User: How can a nanobody grip a site where large, flat tryptophan rings lie among charged side chains and exposed backbone? The target is pullulanase from Neptunicella marina.

Target sequence: MLSTALLNGCAATSALTDFYQPKSHDDLYLRGGFTWWEADEAFKVEESADNVYSVKTELIADGQPYEFRFVDKDWTEGSNCGYLDKSNQIIEVNVPANTNCNSTNENFRFTPPSSGLYEFSIDFTDEDNPLTLVKKVN

Starting nanobody: EVQLVESGGGLVQAGESLRLSCAASGSISNALLVGWYRQPPGKQREGVAAITANGRKIYAESVKGRFAISKANAKNTVYLQMNSLRPEDTAVYYCKVLGLSDEYWGQGTQVTVSS

Folding the sequences together gives this model.
């Protein structure tokens, strides 16, 4: 006759995990001219410290800025992170910049002082006030 | 909604030149990226040349020194000058305009380079 097989256990488990899971930011990509603005898997962030997400890339110091942001594949509101205000647009090595993850067209600009490997980080230890940092590796 | 129309493709012999044009129905001056991609036969689409919002030009390594990208913002048009063409440049060439949350593609123009 009619089967009434229920999925109650699975549904209850999902609801509980959604309520208590901390927000993860590992769906972000470093996107900019050097990635052709694509969500390239080589530029997907990895958690490098508790709630700090990073990716490394080689840059060429030719005197021209690189524009970038941290954003997911779909440019989702809340996961689309640029500078908070104009005073934070220009990134200097080892100087944290205030970040807005509800960005529309606020791209950071970084002119590397020398060619080499750089680490780009976004720090969510304060979820309401994320910080973007660029440092040269070694 | 922005529409993109490519033109200038065709059949040429190796070593010859072609110039592609892409006319946009709307402004391209504030795009994050405007540029050209290509899909060779049996392969995935790949980037060829692009101009970013701050005017930086980027090229695939295989075309550096042979191809030159430019744009005319007043005409909402982007160009690709393709010199010293090789048979491996044979592909459908697509124009792309990337806004902050939107991307637009043309229908493509065939470039065939015979040896």

Model: It has to cover the rings while leaving buried polar groups with partners. All structures and outcomes here come from computation, not experiment. Numbering is sequential along each chain, not an antibody scheme. Edited residues are the binder's, and the residues they contact are the target's.

User: In CDR2, Ala53 grazes target Glu67, while Asn54 lies against it and hydrogen-bonds to Pro65's backbone. If we make Ala53Leu and Asn54Arg, do we lose predicted affinity?

Model: Yes, it falls sharply, and no reliable pose emerges. Two larger side chains may crowd this turn.

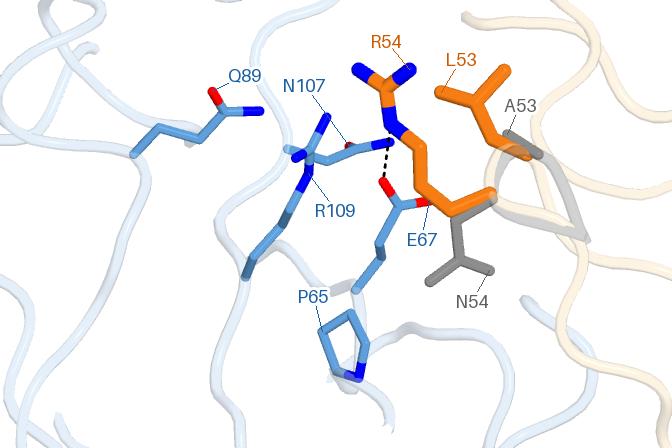
Ala53Leu and Asn54Arg near target Pro65 and Glu67, with old side chains gray, new ones orange and target residues blue. Dashes in these pictures mark polar contacts in a single prediction; the description keeps to bonds found in a majority of the models.

User: Leu32 in CDR1 touches target Trp37 and Trp75, and Ala50 in CDR2 touches Trp36. Claim: the Leu32Phe, Ala50Met variant and the working design, still the starting sequence, bind about equally. True or false?

Model: False; the variant is predicted to bind worse. Its placement is uncertain, so crowding against the rings is only a guess.

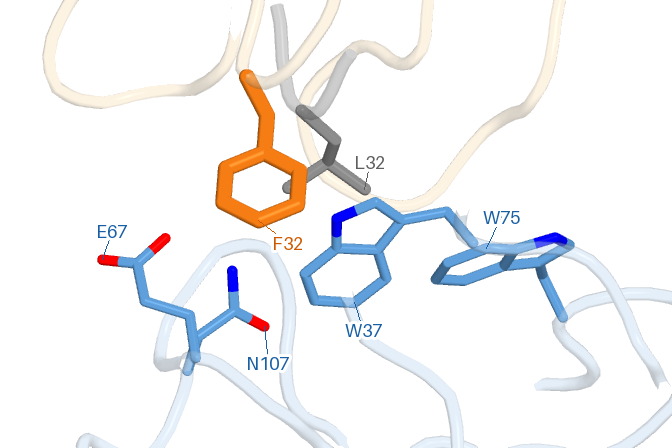
Leu32Phe near target Trp37 and Trp75.

User: Leu100 in CDR3 rests against target Arg69, Trp75, Thr104 and Asn105, and Asn54 bonds to Pro65. How does Asn54Lys with Leu100Val fare?

Model: Far worse in the prediction, with no dependable pose. Another long, positive residue at 54 is suspect, though valine may contribute.

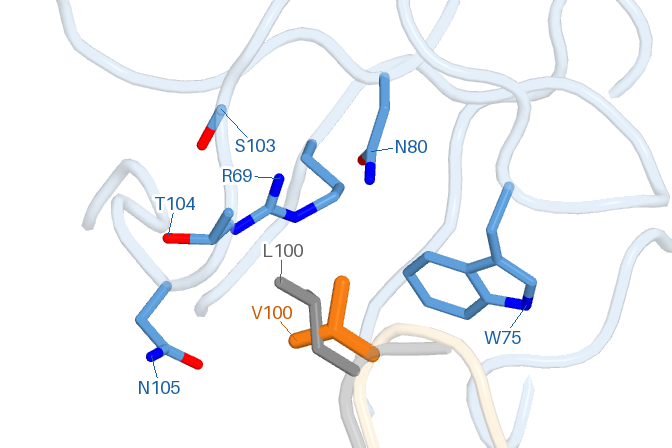
Leu100Val near target Arg69, Trp75 and Asn105.

User: Thr52 only brushes target Gly33 and Trp37, and Asn54 still contacts Pro65 and Glu67. Do Thr52Ser and Asn54Gly hurt binding?

Model: No, they are predicted to help greatly, and this becomes the working design. Ser52 hydrogen-bonds to Trp37, while Gly54 just skims Glu67. Binder Tyr37, Ala53 and Ile58 gain contact with target Trp36, Glu67 and Gly33, respectively. Smaller residues probably let CDR2 settle closer, though neither edit can be credited alone.

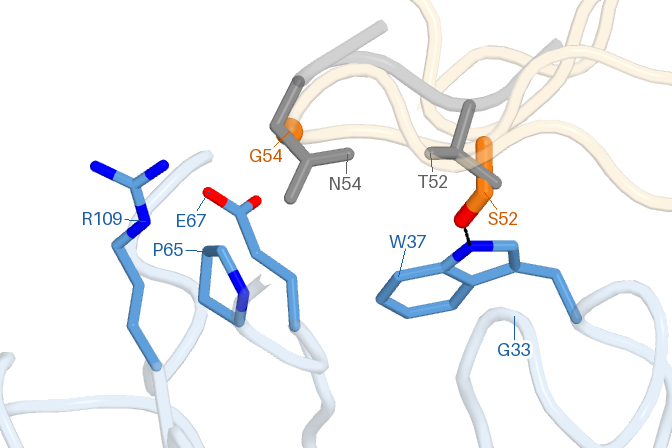
Thr52Ser and Asn54Gly near target Trp37, Pro65 and Glu67.

User: Ala50 and Ile58 both touch target Trp36, and Ile58 also meets Gly33. If we make Ala50Ser and Ile58Val, does predicted affinity fall?

Model: Yes, steeply, leaving no trustworthy pose. A hydroxyl and a shorter side chain may give Trp36 poorer nonpolar cover.

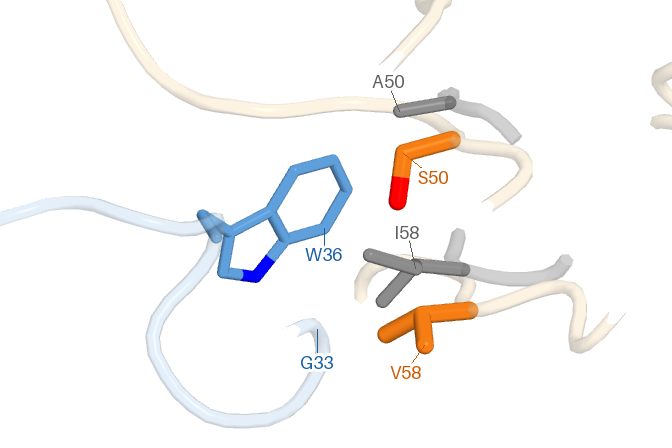
Ala50Ser and Ile58Val near target Gly33 and Trp36.

User: Ser52 bonds to target Trp37, and Ile58 spans Gly33 and Trp36. Claim: Ser52Leu with Ile58Val binds about as well as the working design. True or false?

Model: False; predicted binding is much worse. Leu52 meets Gly33 but cannot make serine's hydrogen bond, and Val58 retains only Trp36. Binder Leu32 loses a backbone bond to Trp37, and Ala53 leaves Glu67, suggesting the loops are displaced.

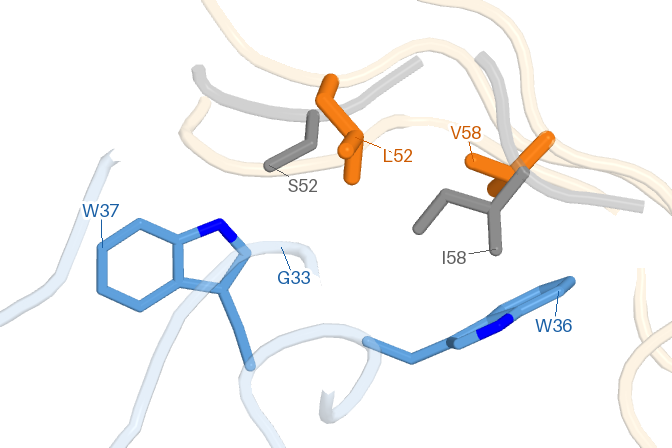
Ser52Leu and Ile58Val near target Gly33, Trp36 and Trp37.

User: Leu100 now touches target Thr104, and Ser101 touches Trp75. Could you describe briefly how Leu100Pro with Ser101Pro fares?

Model: It fares better in the prediction, and both edits are kept. Pro100 lies against Trp75, and Pro101 lightly brushes Asp74 and Trp75, although binder Ala53 loses Glu67. Proline rings suit aromatic faces and may also stiffen CDR3.

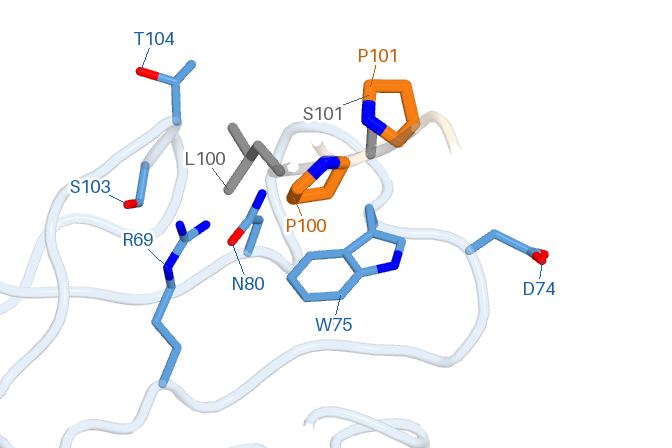
Leu100Pro and Ser101Pro near target Asp74, Trp75 and Thr104.

User: Ser52 bonds to target Trp37, and Lys96 in CDR3 grazes Glu38. Do Ser52Phe and Lys96Tyr hurt binding?

Model: Yes, the predicted loss is large. Phe52 presses on Gly33 and Trp37, and Tyr96 finds no lasting partner. Binder Gly54 gains a backbone bond to Glu67, but Leu32's bond to Trp37 and Ile58's contact with Gly33 disappear. Bulk at 52 and the lost positive charge could both matter.

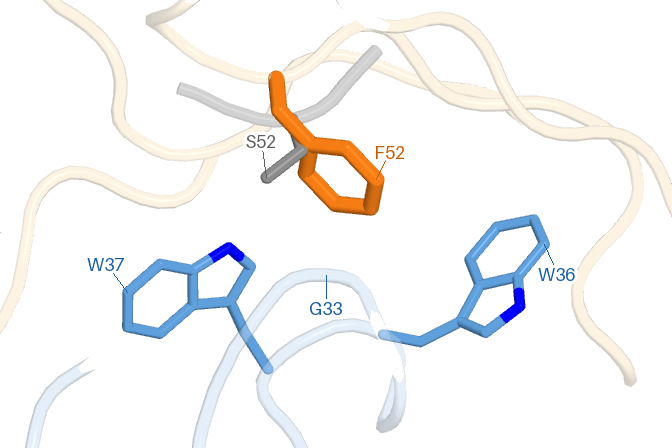
Ser52Phe near target Gly33, Trp36 and Trp37.

User: Lys96 sits near target Glu38, and Leu98 against Trp37. If we make Lys96Tyr and Leu98Ile, do we lose predicted affinity?

Model: Yes, a great deal. Ile98 reaches Trp37 and Trp75, and binder Glu103 bonds to Trp75, but Tyr96 again lacks a partner and binder Arg56 loses its bond to Pro65. Both Tyr96 variants suffer, hinting that lysine's charge matters near Glu38.

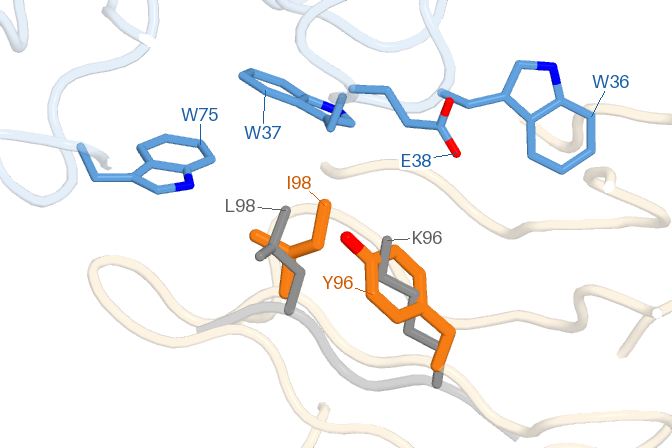
Lys96Tyr and Leu98Ile near target Trp37, Glu38 and Trp75.

User: Gly54 skims target Glu67, and Ile58 covers Gly33 and Trp36. Claim: Gly54Arg with Ile58Trp leaves binding about equal. True or false?

Model: False; it is predicted to be far weaker, without a credible pose. Either large side chain could obstruct CDR2's approach.

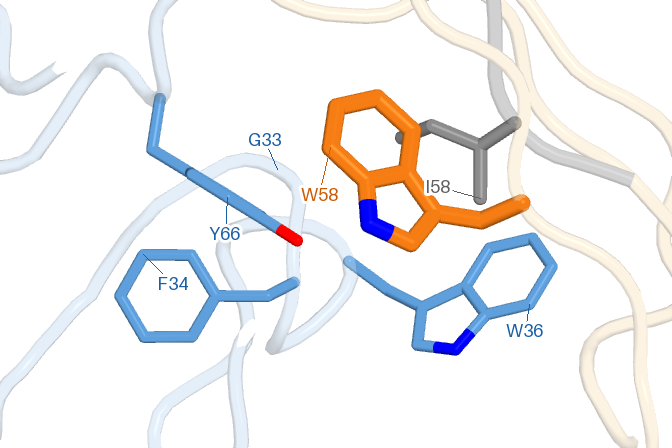
Ile58Trp near target Gly33 and Trp36.

User: Leu33 touches target Trp36 and Trp37, and Pro100 touches Trp75. How does Leu33Met with Pro100Val compare with the working design?

Model: It is predicted to fare worse. Both new residues keep those partners, and binder Gly54 gains a backbone bond to Glu67, while binder Tyr37 loses its bond to Glu38. The contacts offer no clear explanation; extra flexibility is one possibility.

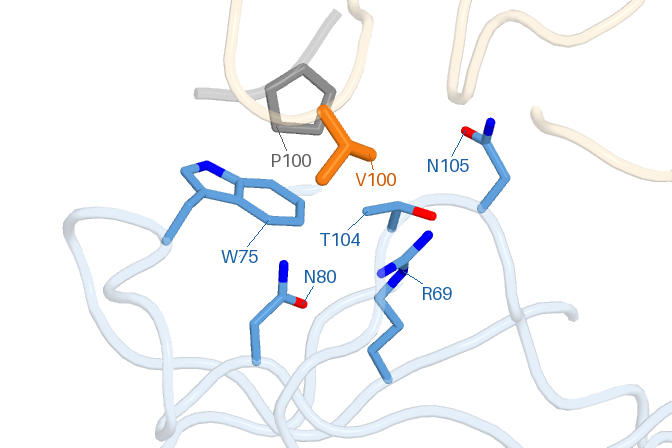
Pro100Val near target Arg69 and Trp75.

User: Arg56 in CDR2 forms a salt bridge with target Asp62, bonds to the backbone of Gln64 and Pro65, and leans on Gln64 and Tyr66. Lys57 has no regular partner. Do Arg56Val and Lys57Thr hurt binding?

Model: No, they help in the prediction and join the working design. Val56 rests against Glu67, and Thr57 stays free. Binder Ser52 now bonds to Glu67, and Gly54's backbone to Arg109. This reseating of CDR2 may outweigh the costs: arginine's network goes, binder Leu32 and Tyr37 lose their hydrogen bonds, Leu33 leaves Trp36, and binder Glu103 nears the like-charged Glu38.

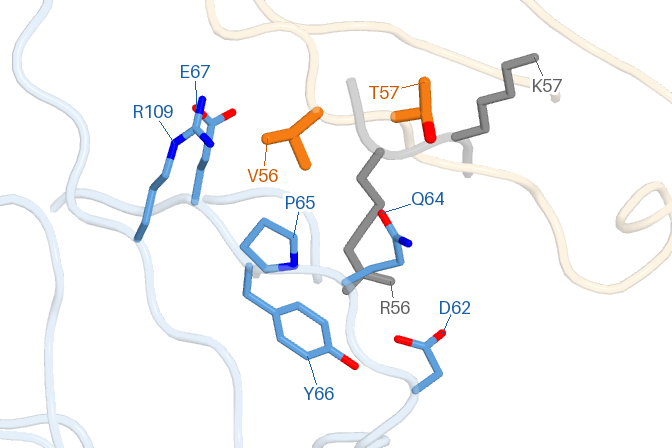
Arg56Val and Lys57Thr near target Asp62, Glu67 and Arg109.

User: Leu32 touches target Trp37 and Trp75, and Leu33 touches Trp37. If we make Leu32Tyr and Leu33Thr, is predicted affinity lost?

Model: Yes, it drops heavily. Thr33 keeps Trp37. Tyr32 reaches Arg69, Trp75, Thr104 and Asn105, bonding to Asn80 and Thr104's backbone. Binder Tyr37 and Leu98 gain contacts too, but both prolines leave Trp75. Tyrosine may displace CDR3 from that ring.

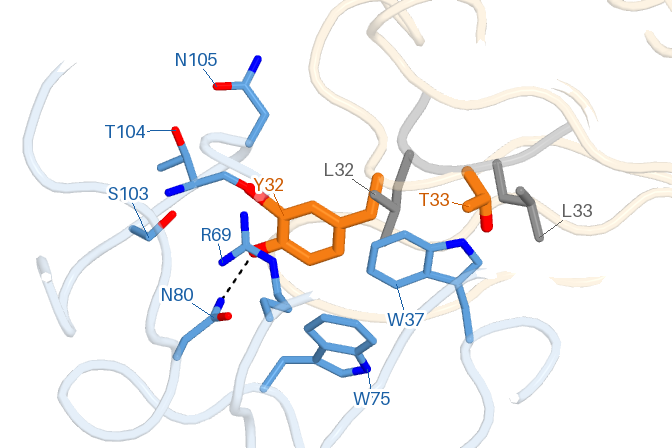
Leu32Tyr and Leu33Thr near target Trp37, Trp75 and Thr104.

User: Leu32 bridges target Trp37 and Trp75, and Ile58 bridges Gly33 and Trp36. Claim: Leu32Phe with Ile58Phe matches the working design. True or false?

Model: False; predicted binding is worse. Phe32 adds Arg69, Asn105 and Asn107, binder Thr57 bonds to Gln64, and Leu98 meets Trp37. However, Phe58 and binder Tyr37 both lose Trp36, and uncovering that ring may cost more than the gains repay.

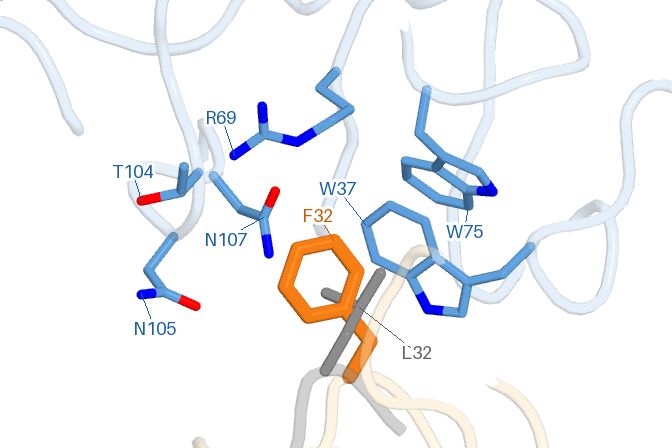
Leu32Phe near target Trp37, Arg69 and Trp75.

User: Leu33 rests on target Trp37, and Ser52 bonds to Glu67. How does Leu33Phe with Ser52Ile fare?

Model: Far worse by prediction, with no convincing pose. Isoleucine removes the bonding hydroxyl, and both edits add bulk where space is probably limited.

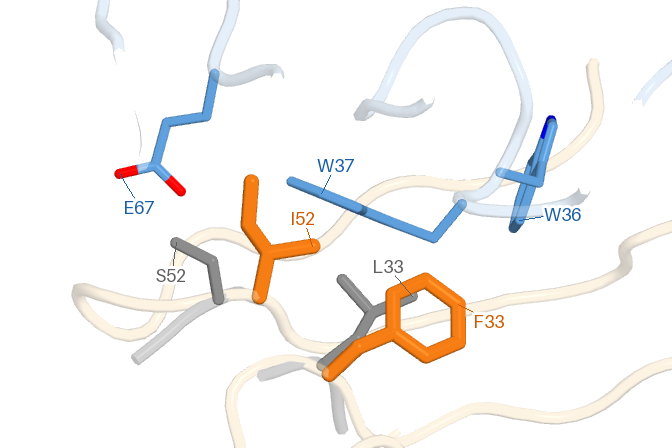
Leu33Phe and Ser52Ile near target Trp37 and Glu67.

User: Ser52 bonds to target Glu67, and Gly54's backbone bonds to Arg109. Do Ser52Gly and Gly54Pro hurt binding?

Model: Yes, severely, in the prediction. Gly52 hardly reaches Glu67, Pro54 touches Arg109 without the bond, and binder Pro101 leaves Trp75. Smallness alone seems insufficient at 52, and proline may distort the turn.

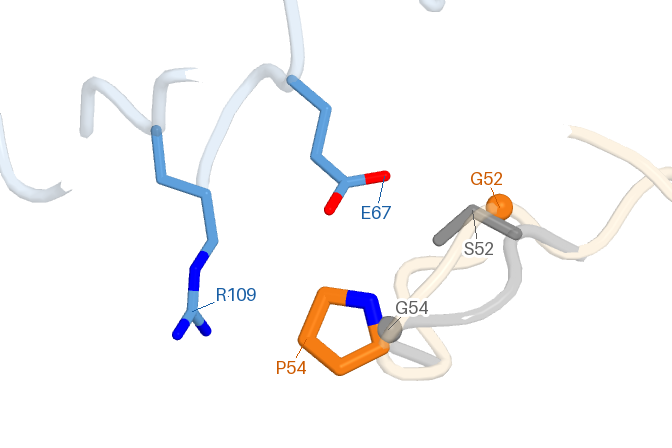
Ser52Gly and Gly54Pro near target Glu67 and Arg109.

User: Which design is best overall?

Model: The one carrying Thr52Ser, Asn54Gly, Arg56Val, Lys57Thr, Leu100Pro and Ser101Pro. It is predicted to bind far better than the start, with a confidently modelled interface.

Final sequence: EVQLVESGGGLVQAGESLRLSCAASGSISNALLVGWYRQPPGKQREGVAAISAGGVTIYAESVKGRFAISKANAKNTVYLQMNSLRPEDTAVYYCKVLGPPDEYWGQGTQVTVSS

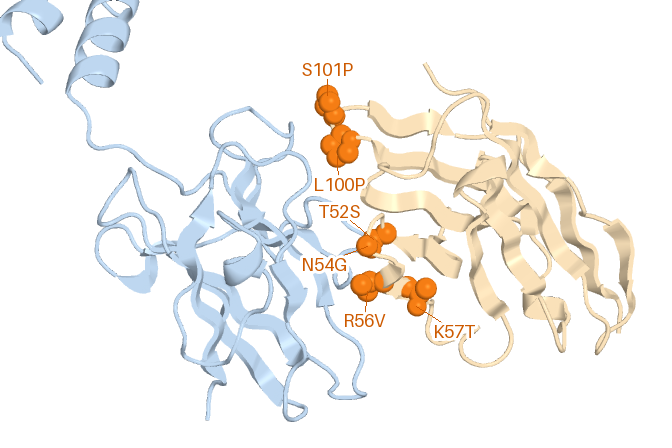
The final complex, with the target pale blue, the binder pale orange and changed side chains as orange spheres.

User: What does this target want from a binder?

Model: The predictions favor close, mostly aliphatic cover for its tryptophans. Binder Ala50, Ile58 and framework Tyr37 cover target Trp36; Leu32 and Leu33 cover Trp37; and Leu32, Pro100 and Pro101 cover Trp75.

On the polar side, they favor a compact CDR2, with Ser52's hydroxyl and Val56 at target Glu67, and Gly54's backbone at Arg109. Binder Lys96 supplies a positive charge, forming a salt bridge with Glu38 in the final model.

They disfavor aromatics at binder positions 32 and 96, nonpolar replacements for Ser52, long side chains or proline at 54, and shrinking or enlarging Ile58. Because every candidate pairs two edits, these preferences are inferences, but extra contacts alone do not ensure better predicted binding.